The starting design is a 65-residue minibinder that lays four helices against a Fido domain-containing protein from an unclassified Candidatus Peregrinibacteria bacterium. Everything said here about structures and binding comes from computed predictions, not measurement.

The target, possibly one domain of a longer protein: MWWWQRGESEVSDYNVTYSKRVYKDAHVMAAYPASSLITDQEFCKALGHIQGEFLAIHPFREGNARTIKLVTNLIAVQTGRLPLAYDSSDEGRNRYIEAAKAAMLKEYDLMIALVKGALNASRPS

The starting binder: MPDYLREAEEYLRARGLSEETVAEGARRLAGSAESPADRELLDRLSGEPRENSFAVLADAVVHAY

Computed backbone of the complex, before any changes:
Amino acid sequence: MWWWQRGESEVSDYNVTYSKRVYKDAHVMAAYPASSLITDQEFCKALGHIQGEFLAIHPFREGNARTIKLVTNLIAVQTGRLPLAYDSSDEGRNRYIEAAKAAMLKEYDLMIALVKGALNASRPS
Amino acid sequence: MPDYLREAEEYLRARGLSEETVAEGARRLAGSAESPADRELLDRLSGEPRENSFAVLADAVVHAY
């Protein structure tokens, strides 16, 4: 049983619900061990799925996108890649929102493509 | 240097990347941490067993914010 008690002096039904959702998506993330993220295709599929599920859960009032992008950057580094270069333009933000909406319906192809674009943009020219 | 940045450089260096690219990767990771909470998240994730600890990652994210 995975139980999260980090820093909390008491547990509310609300906090437990969000912790269980994040824990459930962490089990999905555990389906993608670092040894399975060797190819760029495997990497983008995993991070697109992980990021999409986190955004669909929406565990925070705000900062959800910034937070999961930070996590994906750490995963990129831990798998030997540069931090991802997400498009910060208005057009990039709109594509990200559309990808997050699709993920709420369990469609991850848009987020996977977005991660692929960010990976390609991260590379030295 | 924060532990998460040292570890990031170790990961990138282990891939045979040049020291210039390793340093650039660390700079980008540091630059993406815009708040004390972001840095706390990265610190909590440093040193944890990566492949067997995605549940720890999820817990660290919830705890840091």

Binder helices 1 and 2 cover target V77 through P83. Helix 3 sets leucines against target L70 and L74, and its D38 forms a salt bridge with target R66. Helix 4 reaches target M29, F60 and the N-terminal tryptophans. Each step edits the binder and is compared with the baseline, the best design so far.

The first step, V61→A in helix 4, leaves predicted affinity about the same. Alanine rests on target F60 as valine does, although the pose shifts and binder L12 loses target V77. Valine's extra methyl groups appear dispensable, and the starting design remains the baseline.

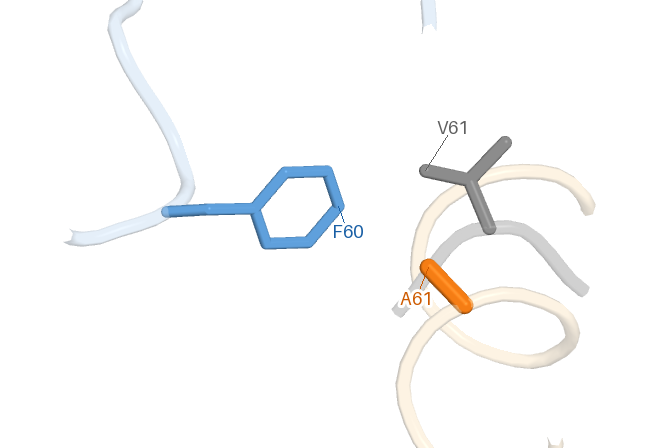
V61→A beside target F60, with the old side chain gray, the new one orange and target residues blue, as in all the close-ups. These views use one predicted model apiece and draw its polar contacts as dashes; the discussion ignores those that don't recur across predictions.

R15→N, in helix 1, is predicted to diminish binding sharply. Arginine hydrogen-bonds to the backbone of target T79 and lies against G80. The variant has no reliable pose, so its contacts are unknown, but asparagine may be too short to reach that backbone.

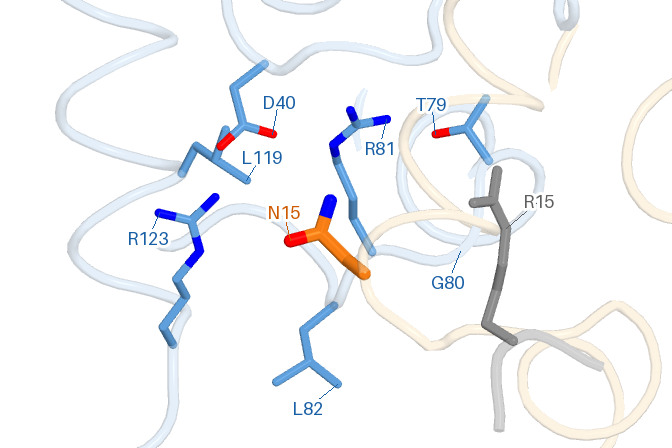
R15→N with target T79, G80, R81 and L82.

With L29→W + E51→I + V56→Y + V61→W, the binder is far less likely to bind, by the model. In a shifted pose, W29 keeps the leucine's partners, target N73 and L74, and adds V77 and P83. Binder I51 meets target M29, while position 56 still has no steady partner. W61 keeps target F60, adds N15 and hydrogen-bonds to T67. These gains do not explain the loss. The added bulk may disturb the fit, but no single edit can be blamed.

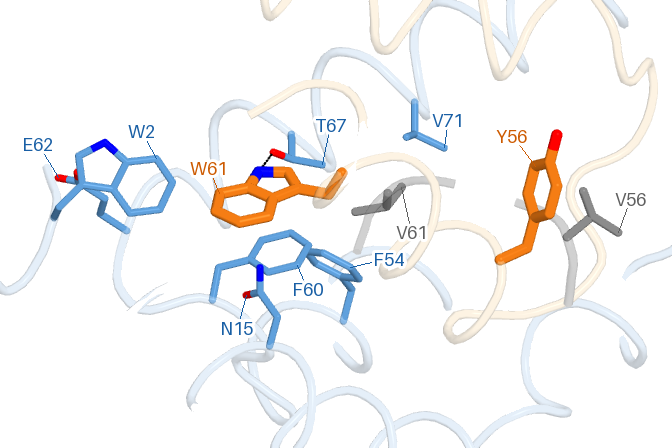
V61→W and V56→Y with target W2, N15, F60 and T67.

D38→W, in helix 3, is computed to be strongly unfavorable, and the model cannot place the variant with confidence. Aspartate pairs with target R66 and touches L70. Tryptophan removes the charge and adds a large ring, either of which could be the cost.

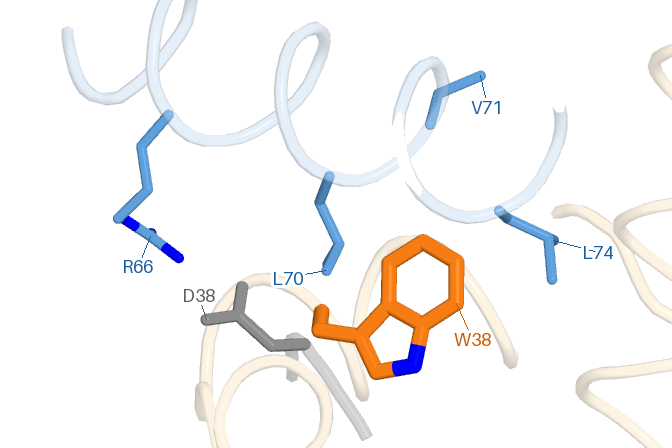
D38→W with target R66, L70, V71 and L74.

Predicted affinity is much lower for T21→A + D38→I + V56→E + H63→Y. Binder A21 only grazes target L82, on which threonine rests, and I38 gives up the R66 salt bridge and most contact with L70. E56, like valine, finds no steady partner. As the pose shifts, position 63 moves from target R6 to K20 and K24, and binder V61 leaves F60. The edits are not separable, but both replacements of D38 accompany large losses, suggesting that its charge matters.

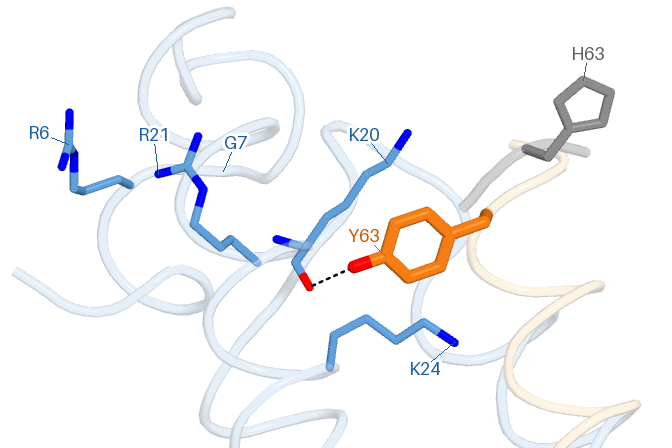
H63→Y with target R6, K20 and K24.

E34→R, in the loop before helix 3, makes the binder much less likely to bind, by the model. Glutamate only brushes target R66, and no dependable pose emerges for the variant. A plausible inference is that a positive charge is unwelcome beside that arginine.

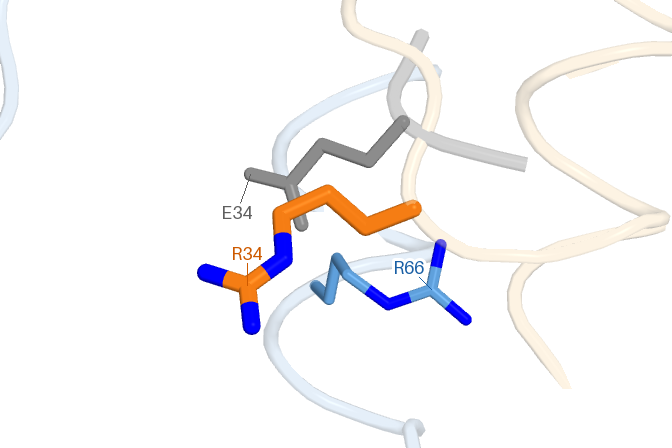
E34→R beside target R66.

A8→S, in helix 1, has no clear effect on predicted binding. Serine sits against target V77, which alanine scarcely reaches. In the shifted pose, binder L45 gains target V71 and a hydrogen bond from its own backbone to Q78. The extra contacts bring no net benefit, and the edit is dropped.

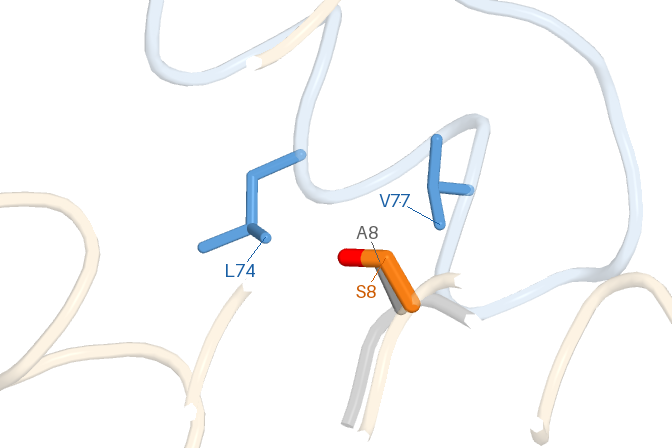
A8→S with target L74 and V77.

A58→Y, in helix 4, is predicted to boost binding. Alanine lies against target V22, whereas tyrosine makes light contact with P59. The pose shifts, bringing binder L45 onto target V71. The ring's own contacts hardly explain the gain, which may come from reseating the binder. This variant becomes the baseline.

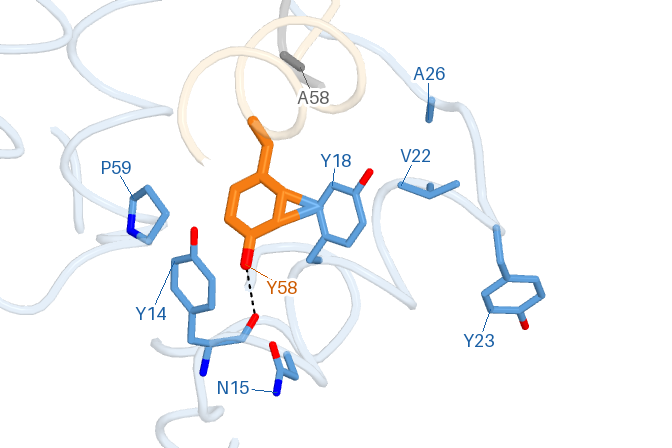
A58→Y with target Y18, V22, Y23 and P59.

S32→V + N52→E + Y58→A + V61→I lowers predicted affinity. Position 32 still skims target L70 and N73, and E52 loses the asparagine's contact with target M29. In a shifted pose, A58 meets target Y23, I61 spreads from F60 to Y23, F54 and V71, and binder D59 pairs with target K24. Undoing the favorable tyrosine probably contributes to the loss, though the other edits may share in it.

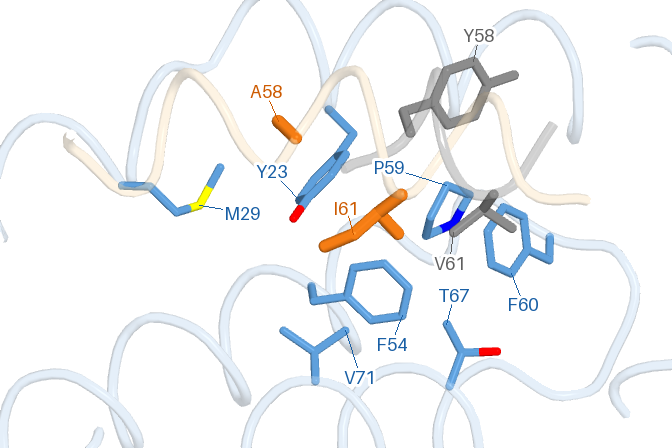
V61→I and Y58→A with target Y23, F54, F60 and V71.

The edit S53→F, in helix 4, is computed to be favorable. Serine hardly reaches target M29, but phenylalanine nestles against M29, L74 and I75. A large nonpolar ring suits these hydrophobic side chains, and burying them is the likely source of the gain. The pose adjusts so that binder R50 meets target M29 and I75, while L45 leaves V71. F53 joins Y58 in the baseline.

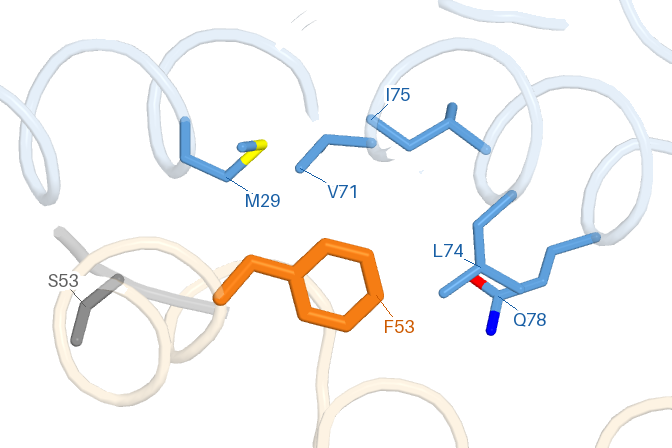
S53→F with target M29, V71, L74 and I75.

Predicted affinity holds level with E40→K, in helix 3. Neither side chain touches the target steadily, which probably explains why reversing the charge is tolerated. Binder F53 picks up target V71, but the baseline keeps its glutamate.

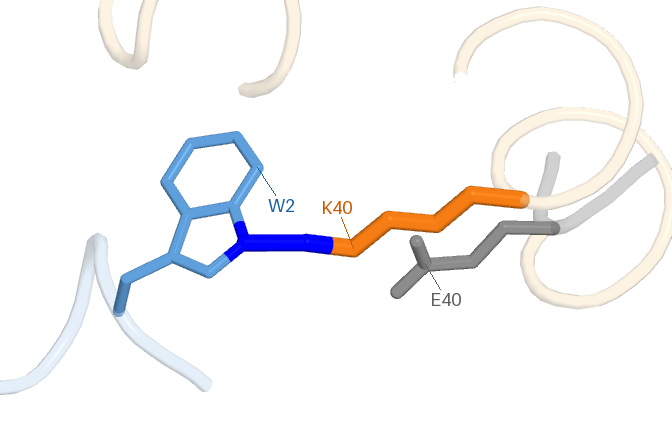
E40→K near target W2.

R50→G, in helix 4, is predicted to diminish binding. Arginine lies along target M29 and I75 and hydrogen-bonds to the backbone of Y32, while glycine retains only a trace of the M29 contact. The pose shifts, and binder F53 trades target L74 for V71. The long side chain seems to supply useful packing, and glycine may also loosen the helix.

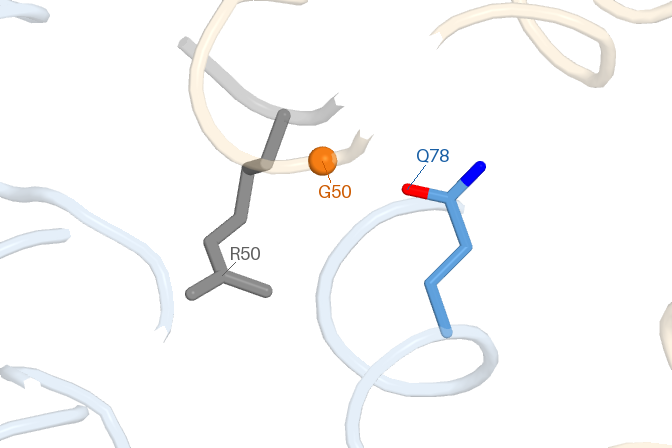
R50→G near target Q78.

After Y11→R, in helix 1, the binder is about as likely to bind as before, by the model. Tyrosine covers target V77 and Q78. Arginine leaves V77 but stays on Q78 and hydrogen-bonds to its backbone, while binder L29 takes up V77 and L12 gains L82. The exchange appears even, and Y11 stays.

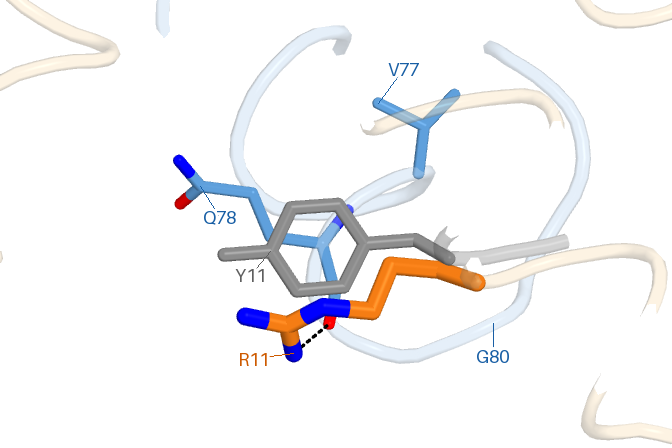
Y11→R with target V77, Q78 and G80.

Predicted affinity is higher with A37→D + D59→I + V61→A + H63→F. Positions 37 and 63 have no steady partners beforehand, and D59 only brushes target Y18. Now binder D37 hydrogen-bonds to the backbone of target M1, lies against W2 and bonds to it through its own backbone. I59 meets target W3, N15 and V16, F63 meets W3, V11 and N15, and A61 adds P59 to F60. Binder E40, L41 and R44 also engage the target's N-terminus, although L45 and Y58 lose some contacts. Nonpolar side chains around target W3 offer a plausible explanation, but this step isolates no edit. All four enter the baseline.

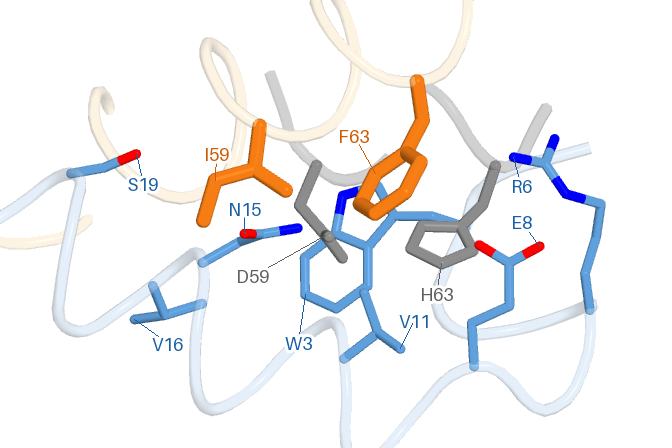
D59→I and H63→F with target W3, V11, N15 and V16.

G25→Y, in helix 2, is computed to be highly unfavorable. Glycine sits just within reach of target L82 and P83, and the variant's placement is uncertain. The helix probably passes too close to the target to leave room for a ring.

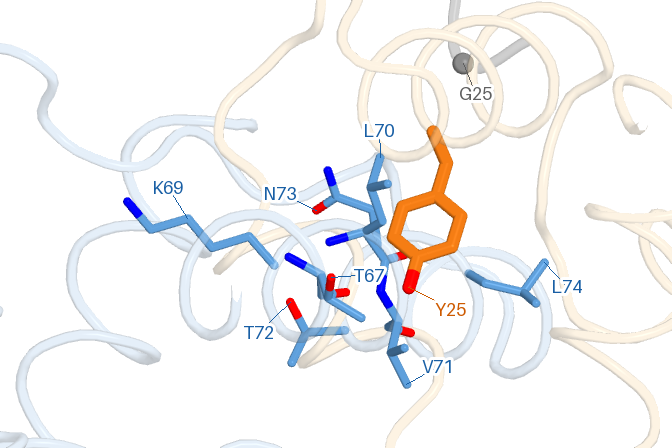
G25→Y with target K69, L70, N73 and L74.

Reverting one recent edit, D37→A, leaves predicted binding essentially unchanged. Alanine loses the hydrogen bond to target M1 but keeps both the packing on W2 and the backbone bond to it. The aspartate side chain therefore seems unnecessary for the earlier gain, which points toward the helix 4 edits. The baseline retains D37.

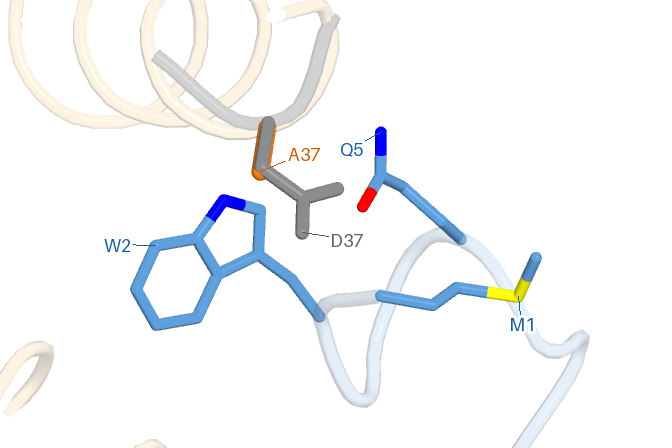
D37→A with target M1, W2 and Q5.

R28→A + R50→V + F54→R + Y58→S is predicted to diminish binding greatly. Binder A28 still touches target P83 but loses the hydrogen bond to the S122 backbone, and V50 keeps I75 while trading M29 for L37. Binder F54 sits among target V28, M29, I50, F54 and I68, of which arginine keeps only M29. Y58 by now lies on target Y23, F54, I57 and P59, and serine holds none of them. The pose shifts. Stripping aromatic rings from this hydrophobic surface is a likely cause, though each edit's share is unknown.

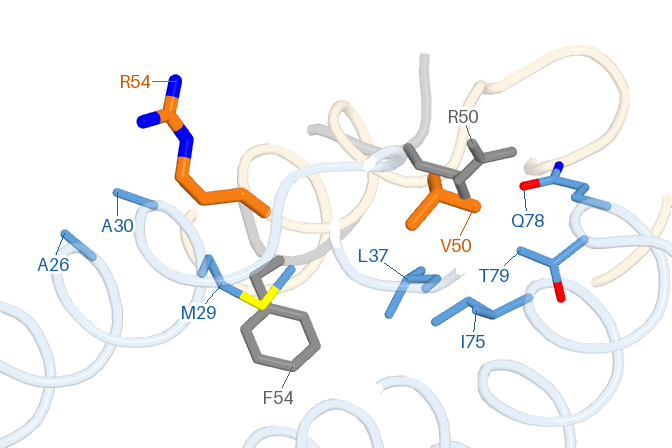
F54→R and R50→V with target M29, L37 and I75.

By the model, G25→D + E34→Y + E40→Q + Y65→W leaves the binder far less likely to bind, with no trustworthy pose. In the baseline, G25 is close to target L82 and P83, E34 forms a salt bridge with R66, and E40 touches Q5. Binder Y65 hydrogen-bonds to the backbone of target P59 and rests on R61. Crowding at 25 and loss of the acid at 34 would fit the earlier single edits, but neither is isolated here.

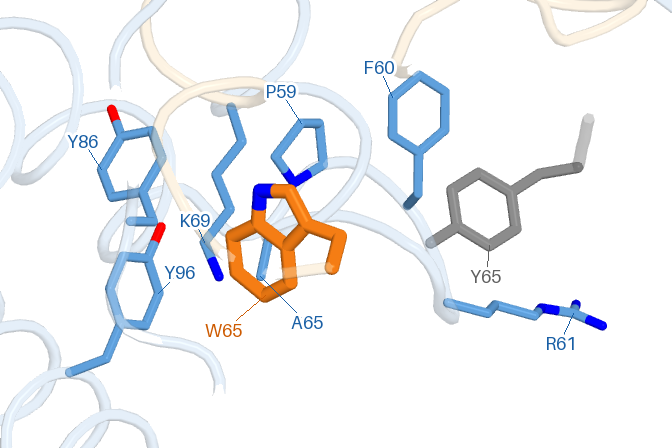
Y65→W with target P59, F60 and R61.

The best design overall carries A37→D + S53→F + A58→Y + D59→I + V61→A + H63→F. Its predicted affinity is much higher than that of the start, and its interface is modelled with confidence.

Its sequence: MPDYLREAEEYLRARGLSEETVAEGARRLAGSAESPDDRELLDRLSGEPRENFFAVLYIAAVFAY

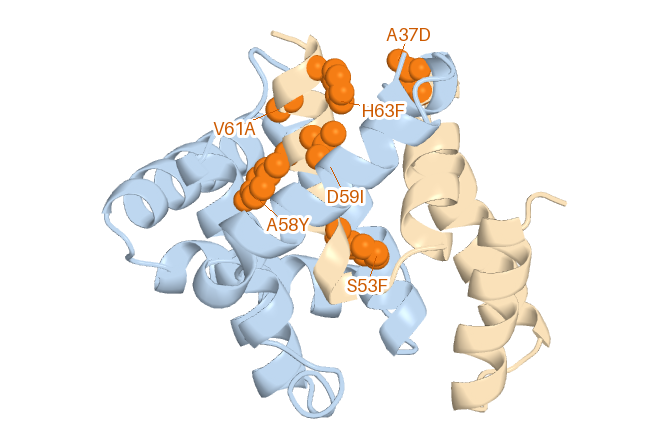
The final complex, with the target pale blue, the binder pale orange and side chains that differ from the start as orange spheres.

The predictions favor a binder whose helix 4 presents large nonpolar side chains. Single edits support phenylalanine at 53, against target M29, V71, L74 and I75, and tyrosine at 58, which ends up by target Y23 and P59. Grouped edits suggest keeping binder F54 on the adjoining hydrophobic surface and placing I59 and F63 around target W3. Alanine suffices at 61, where larger residues appear only in unfavorable combinations.

Around this core, the model prefers acids at binder 34 and 38, facing target R66, arginine at 15 to reach the backbone of target T79, and the long arginine at 50, along target M29 and I75. Binder positions 8, 11, 37 and 40 tolerate the single replacements tried. The predictions argue against putting a positive charge beside target R66, shortening binder R15 or R50, and adding bulk at binder G25. Extra contacts alone do not ensure higher predicted affinity: the favorable edits mostly add nonpolar surface while leaving these polar anchors in place.